Mutating a nanobody against a formamidopyrimidine-DNA glycosylase domain

The target is a Chloroflexota bacterium protein containing the catalytic domain of formamidopyrimidine-DNA glycosylase, an enzyme family that excises oxidized bases from DNA. The sequence used may be only part of the protein.

Target sequence: MPELPEVENTRRNLIRAGLTGSTISSANITWANTVKKPSASKLADSIKGRTIQSIERRGKFLILPLSGNGPANFIVHLGMTGRLIVQPKSQMSDPMMRHFFSLDDGRELRFLDSRKFGKLWLVDSTSEALPFMSPEPFDDDFTVETLAESFSNKRAPVKACY

The site spans part of a helix, several strands and nearby loops. The binder is a nanobody of 117 residues, numbered sequentially rather than by an antibody scheme.

Starting nanobody: QVQLVESGGGLVQAGGSLRLSCAASGITSRLYKMAWYRQDPGKQRALVARIISSGSTAYDDSVKGRFTISRDNAKNTVHLQMNSLKPEDTAVYYCNAFDLELVEQYWGQGTQVTVSS

Here is the predicted structure of the unmutated complex.
């Protein structure tokens, strides 16, 4: 299971790979249940043409603020076996690759996840993905947080990466 | 030993303009992406604008329409024209370049931009 230092290392590796400032040209999601909000098809449609502004972390969540129209934040939780890496399209894909996002530089952002416990969000507020949004089947607190999102719903500000 | 050297920062009144320039030297291959980042105290550097080798640009939404990034591929220089400056534009601005073939990033030492009200 990715621990907090492993998630921070992932963030740093993505920055080192030059992911900041890359524009996502397409998305391929092979396991729809990975996407918690909005849906796999809506995420794939909404993320196209958007530029990754920074690569941030809160706890075990990776937060990628996006430019342009649509929900402000692409959020990734690696789950138990998830790995998020940048590779050339020409590099042979790992059999455990569940999702990939084509970049404007000819590389792919690849999500490898043998157990399929990873989670993806494309949402306006990070509160839609953070721990108090963690689903319990009958969690009224989750419902209240979702309804109150309008008070915390904002674009991620311009932030440093490194 | 790639070096990025920024210039053009300083103090300016709100509504004013500045032009940041960055020259890259020691380049042995082509720089795919050149960019300007800003850093606020206690925060990570954030992308302000970037331009790739084709000339395609991308901007943070807060600066779109006010800032213009441009580059000269032959000279390996990048510029940021900053118009209609606001106090919230106050930050240290860093030049950045990314070599796609080598998968390497280069950073300048930063230049202070201060916008007074």
């Amino acid at each position: 299971m990715p621990e907090l230092p492993e998630v921070e290392n992932t963030r740093r590796n993505l920055i080192r790979a030059g992911l900041t400032g890359s524009t996502i040209s397409s998305a391929n999601i092979t396991w729809a249940n990975t996407v918690k909000k909005p849906s796999a098809s809506k995420l794939a449609d909404s993320i196209k043409g958007r530029t990754i502004q920074s690569i941030e972390r809160r706890g075990k969540f990776l937060i990628l603020p996006l430019s342009g129209n649509g929900p402000a934040n692409f959020i990734v939780h690696l789950g138990m076996t998830g790995r998020l890496i940048v590779q050339p399209k020409s590099q042979m894909s790992d059999p455990m690759m569940r999702h990939f996002f084509s970049l404007d530089d000819g590389r792919e952002l690849r999500f490898l996840d043998s157990r399929k416990f990873g989670k993806l969000w494309l949402v306006d507020s990070t509160s839609e993905a953070l721990p108090f949004m963690s689903p319990e089947p009958f969690d009224d607190d989750f419902t209240v947080e979702t309804l109150a999102e309008s008070f915390s719903n904002k674009r991620a500000p311009v932030k440093a990466c490194y | 030993q790639v070096q990025l050297v920024e210039s053009g920062g300083g103090l300016v009144q709100a509504g004013g303009s500045l032009r940041l320039s960055c020259a890259a030297s020691g380049i042995t291959s082509r720089l795919y992406k050149m960019a300007w980042y800003r850093q606020d105290p206690g925060k990570q550097r954030a992308l302000v604008a970037r331009i790739i080798s084709s000339g395609s640009t991308a901007y943070d939404d807060s600066v779109k329409g006010r800032f213009t990034i441009s580059r000269d591929n032959a000279k390996n220089t990048v510029h940021l024209q900053m118009n209609s400056l606001k106090p919230e534009d106050t930050a240290v601005y860093y030049c950045n370049a990314f070599d796609l073939e080598l998968v390497e990033q280069y950073w300048g030492q930063g230049t202070q931009v201060t916008v007074s009200s």

All structures here are predicted, and each effect on binding is judged from the modelled interface rather than measured.

At the outset, the nanobody's CDR1 and CDR2 meet target G18, T20, G21, T23, D104 and D105, while CDR3 lies against target I15, A17, G18, D105 and R107. The framework reaches target R11, Q53, G68 and residues around C161. Every mutation is in the nanobody, and each design is built on and compared with the current lead, initially the starting sequence.

A58S, in CDR2, is predicted to be tolerated, with no clear gain. The alanine rests against target T51, and serine keeps that contact while hydrogen-bonding to it. The pose shifts, and nanobody L47 gains a backbone hydrogen bond to target Q53. A small hydroxyl seems to fit here without adding much, and the lead is unchanged.

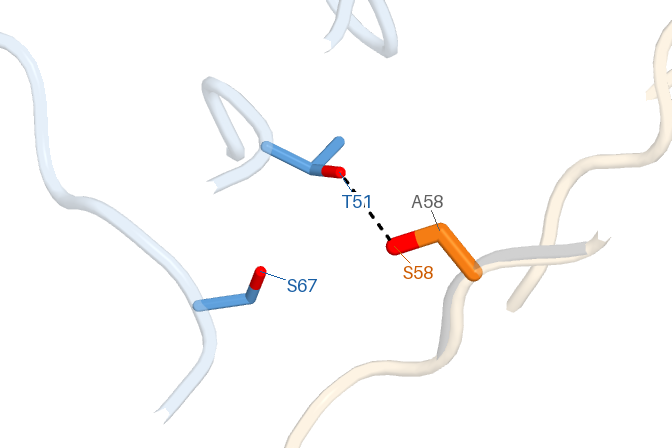
A58S beside target T51 and S67, with the old binder overlaid on the new pose, the old side chain gray, the new one orange and target residues blue. In every panel, a dashed line is a polar contact in that particular model; only those that persist from model to model count as bonds in the text.

With Y32P, in CDR1, predicted affinity is lower. The tyrosine hydrogen-bonds to the backbone of target D104 and lies against D105, whereas proline makes no lasting contact. Elsewhere, nanobody V103 leaves target A17, and nanobody K33 gains a hydrogen bond to target S22 but comes close to the like charge of R107. Proline probably lacks the reach to replace tyrosine.

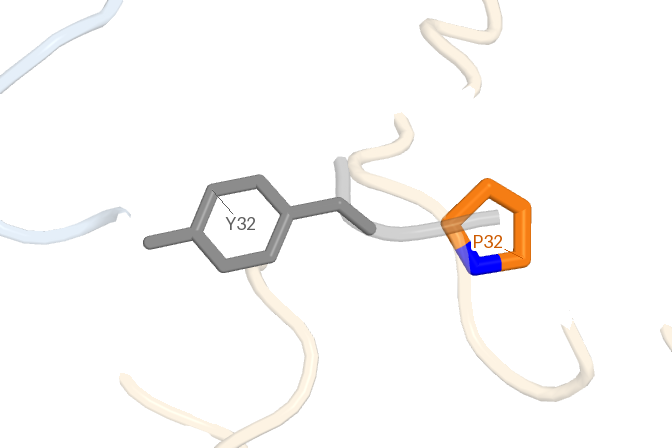
Y32P, with the old binder overlaid on the new pose and no target residue near enough to draw.

I52R, in CDR2, gives a much poorer predicted binder. The isoleucine only grazes target D104, yet with arginine the model cannot place the nanobody reliably. A nearby acid is thus no guarantee that a positive charge will help, perhaps because arginine is too long for the space.

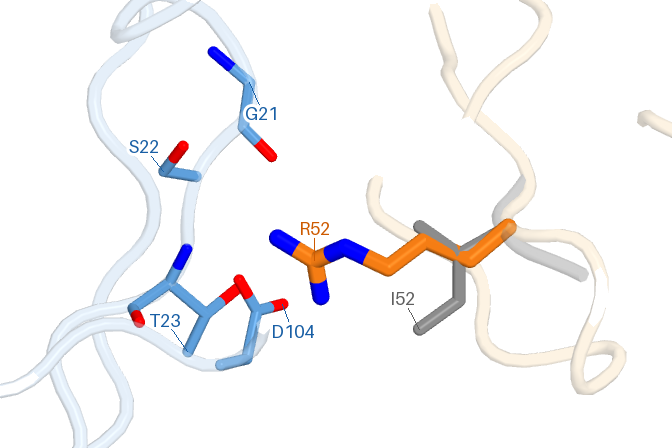
I52R overlaid on the earlier pose, with target G21, S22, T23 and D104.

Y32V is predicted to be severely damaging. Tyrosine's contacts with target D104 and D105 give way to an uncertain binding mode. Valine is short and has no hydroxyl, so it presumably cannot engage this loop in the same way.

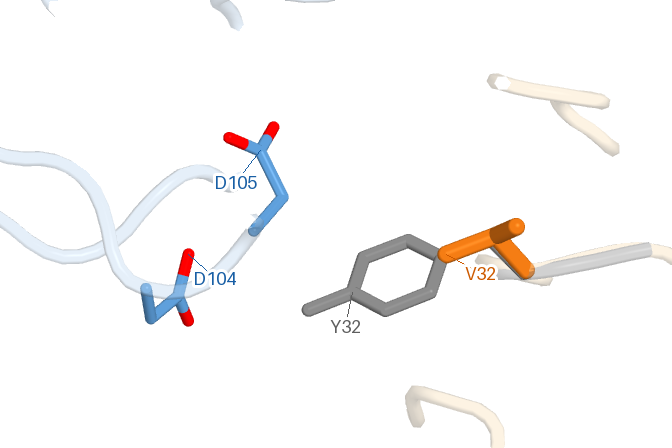
Y32V overlaid on the earlier pose, with target D104 and D105.

Predicted affinity is far lower for R50L, in CDR2. The arginine lies against target G21, hydrogen-bonds to its backbone and to T23, and forms a salt bridge with D104. Leucine can supply none of these polar interactions, a likely reason that no dependable complex emerges.

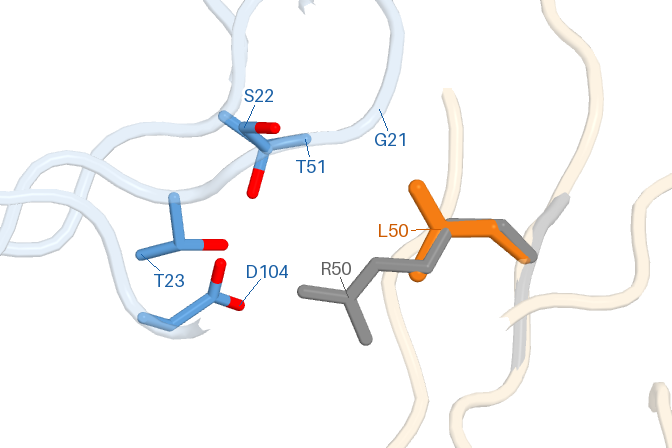
R50L overlaid on the earlier pose, with target G21, S22, T23, T51 and D104.

The I52D design is a far poorer predicted binder, and its placement is unresolved. Aspartate might repel target D104, but arginine fares just as badly, so the sign of the charge is not a sufficient explanation. Isoleucine may instead support the nanobody's own loops, since its slight target contact explains little.

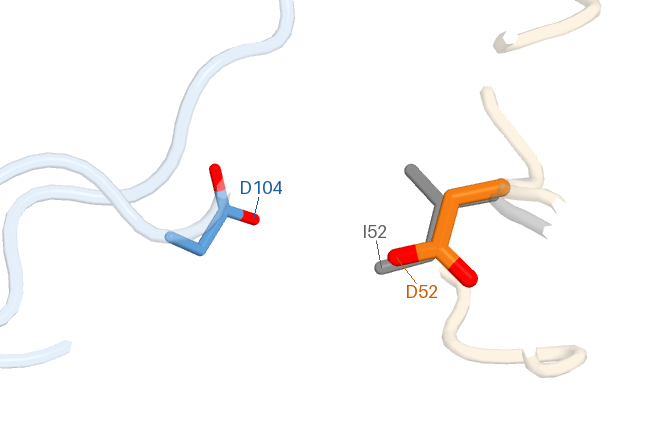
I52D overlaid on the earlier pose, with target D104.

L100V, in CDR3, is predicted to be highly damaging. The leucine nestles against target D105 and R107, while the valine variant has no trustworthy pose. Both side chains are hydrophobic, which suggests that leucine's extra length or its shape matters.

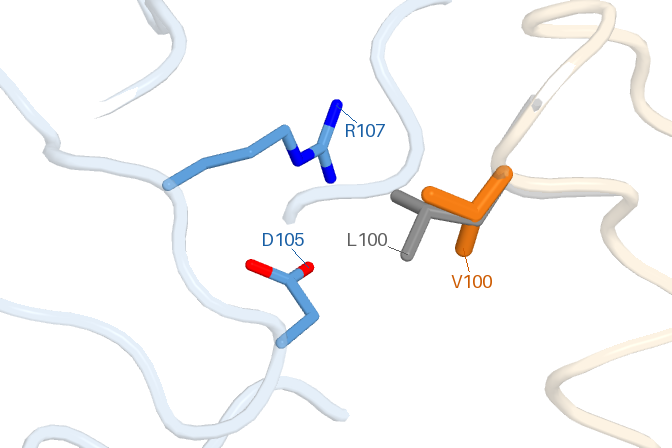
L100V overlaid on the earlier pose, with target D105 and R107.

For Y32M, predicted affinity is much lower. Methionine is long and flexible but lacks the ring and hydroxyl that tyrosine brings to target D104 and D105, and the model settles on no convincing arrangement. Hydrophobic length alone appears insufficient.

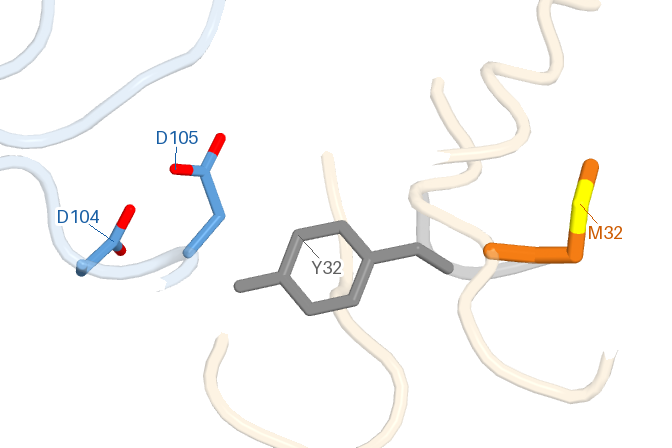
Y32M with target D104 and D105.

A58H makes a poorer predicted binder. Histidine retains alanine's contact with target T51 and adds a hydrogen bond to Q53, but the pose moves. Nanobody R50 stops packing against target G21, nanobody D61 loses its hydrogen bond to the target G68 backbone, and nanobody V103 leaves target A17. The larger ring seems to win a local bond at the expense of the wider fit.

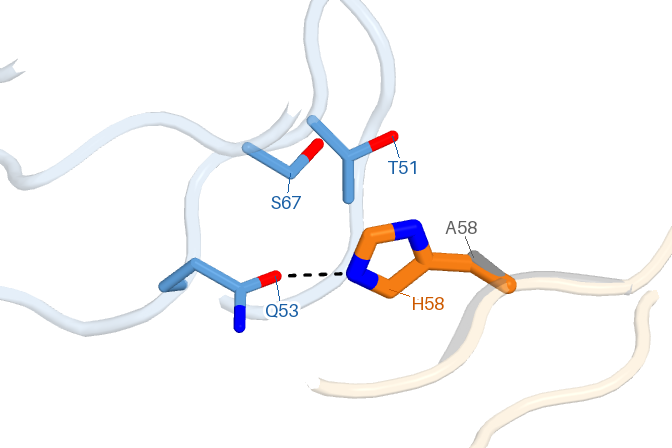
A58H with target T51, Q53 and S67, the old binder overlaid on the new pose.

Y32K is predicted to be very damaging. Lysine might seem a natural partner for target D104 and D105, but exchanging tyrosine for it leaves the binding mode undetermined. Opposite charge apparently cannot stand in for tyrosine's packing and backbone hydrogen bond.

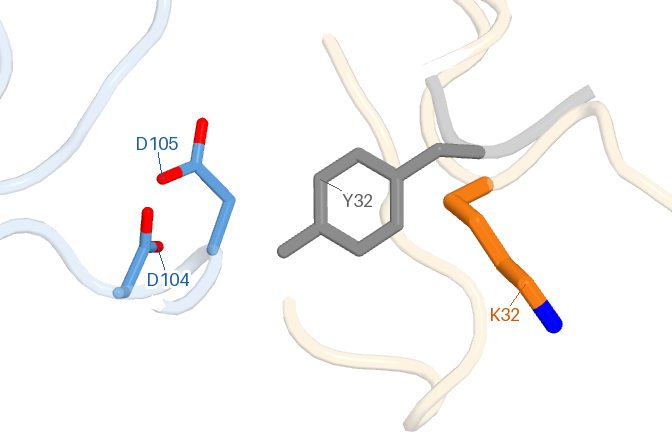
Y32K with target D104 and D105.

S54D, in CDR2, is predicted to be advantageous, and this design becomes the current lead. Neither serine nor aspartate touches the target consistently. The pose shifts and nanobody V103 loses contact with target A17, so the contacts do not explain the gain.

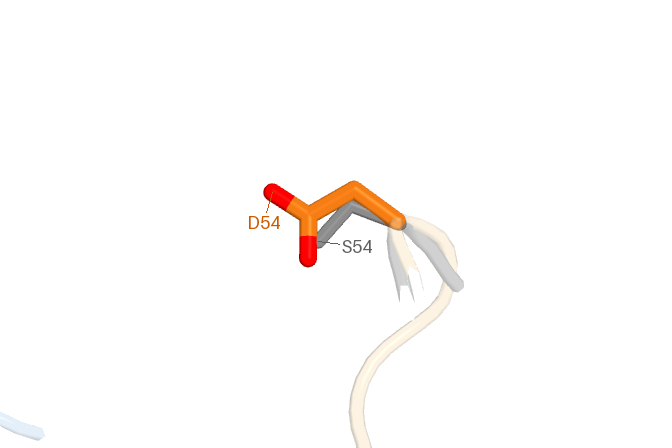
S54D, with no target residue near enough to draw.

Adding K33R, in CDR1, gives higher predicted affinity, and the lead now carries both mutations. Like lysine, arginine hydrogen-bonds to the backbone of target G18 and T20, but it also lies against G21. Its flat guanidinium group plausibly suits this glycine-rich stretch, where the backbone is easy to reach. Nanobody Y32 gains a further hydrogen bond to target D104, and nanobody V103 returns to target A17, although the salt bridge from nanobody R50 to target D104 is lost.

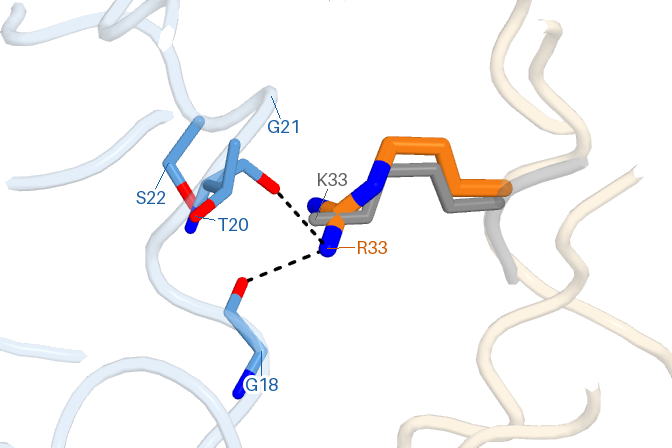
K33R with target G18, T20, G21 and S22.

On this background, Y32I is a poorer predicted binder. Isoleucine merely brushes target D105 and loses tyrosine's hydrogen bonds to D104, while nanobody Q44 loses its bond to target R11. The salt bridge between nanobody R50 and target D104 returns, but seemingly cannot make up the difference.

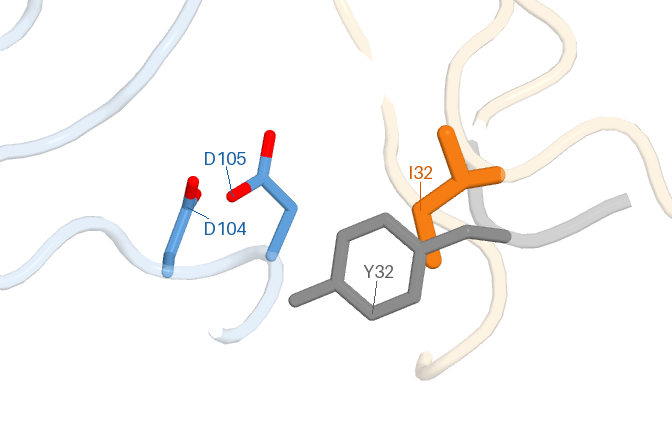
Y32I with target D104 and D105.

R50G is predicted to be severely damaging. In the current lead, the arginine has no salt bridge but still engages target G21 and T23. Glycine removes the side chain altogether, and the nanobody can no longer be positioned with confidence. Together with R50L, this suggests that arginine's reach and hydrogen bonding matter even without the ion pair.

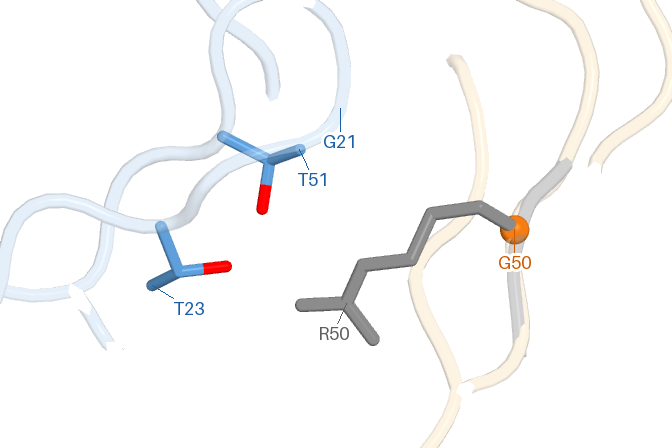
R50G overlaid on the earlier pose, with target G21, T23 and T51.

When Y32K is introduced alongside S54D and K33R, predicted affinity is far lower than for the current lead. Tyrosine holds target D104 and D105, whereas lysine forms no persistent contact with the target. Again nanobody R50 regains its salt bridge to target D104 without rescuing the design.

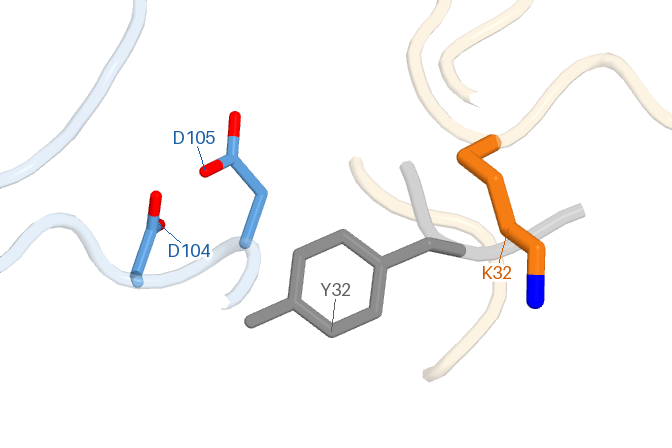
Y32K with target D104 and D105.

E104A, in the nanobody's CDR3, yields a better predicted binder and is carried into the current lead. Neither glutamate nor alanine makes a stable target contact. Removing the charge could alter the loop's conformation or longer-range electrostatics, but the contacts offer no explanation.

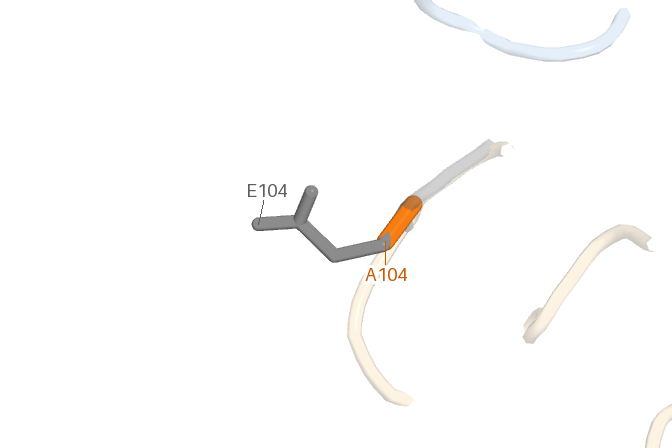
E104A, with no target residue near enough to draw.

With R33H, predicted affinity is much lower, and the lead stays as it is. Arginine's contacts with target G18, T20 and G21 give way to an unreliable pose. Histidine is shorter and usually neutral, so it probably cannot reach and bond to the backbone as lysine and arginine do.

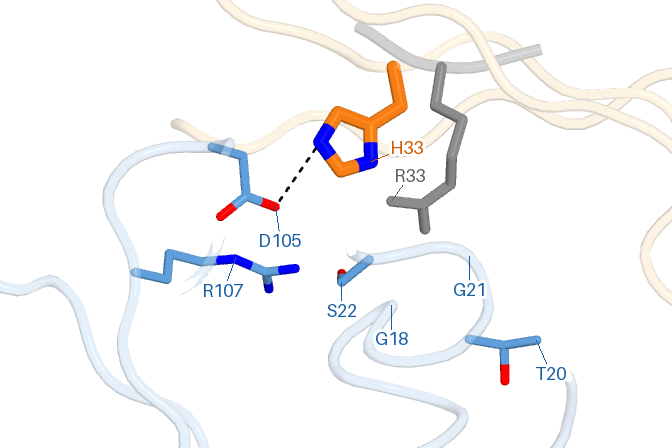
R33H with target G18, T20, G21, S22, D105 and R107.

The best design overall combines K33R, S54D and E104A. It is a far better predicted binder than the starting nanobody, and its interface is modelled with confidence.

Final nanobody: QVQLVESGGGLVQAGGSLRLSCAASGITSRLYRMAWYRQDPGKQRALVARIISDGSTAYDDSVKGRFTISRDNAKNTVHLQMNSLKPEDTAVYYCNAFDLELVAQYWGQGTQVTVSS

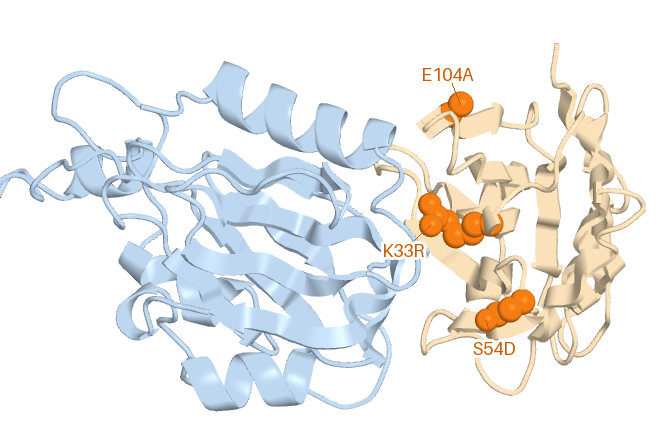
The final complex, with the target pale blue, the binder pale orange and side chains that differ from the start as orange spheres.

For this target, the predictions favor long, basic hydrogen-bond donors against the stretch from G18 to T23. Arginine does best at nanobody position 33, ahead of lysine and well ahead of histidine, and arginine at position 50 is strongly preferred to leucine or glycine. The target's D104 to R107 segment favors tyrosine at nanobody position 32, over every replacement tried, and leucine rather than valine at position 100. Nanobody position 52 favors isoleucine over a residue of either charge, and position 58, against target T51, suits a small side chain such as alanine or serine. Aspartate at nanobody position 54 and alanine at 104 help for reasons the contacts do not reveal.

Around these positions, nanobody F98, V103 and Q105 meet the target near A17, while framework Q44, Y37, L47, D60 and D61 engage target R11, T20, Q53, S67 and G68, although none of these nanobody residues is tested by mutation. The predictions argue against shortening the contact residues at nanobody positions 32, 33, 50 and 100, adding bulk at 58, or giving up a fitted side chain merely to put a positive charge near the target's acidic loop.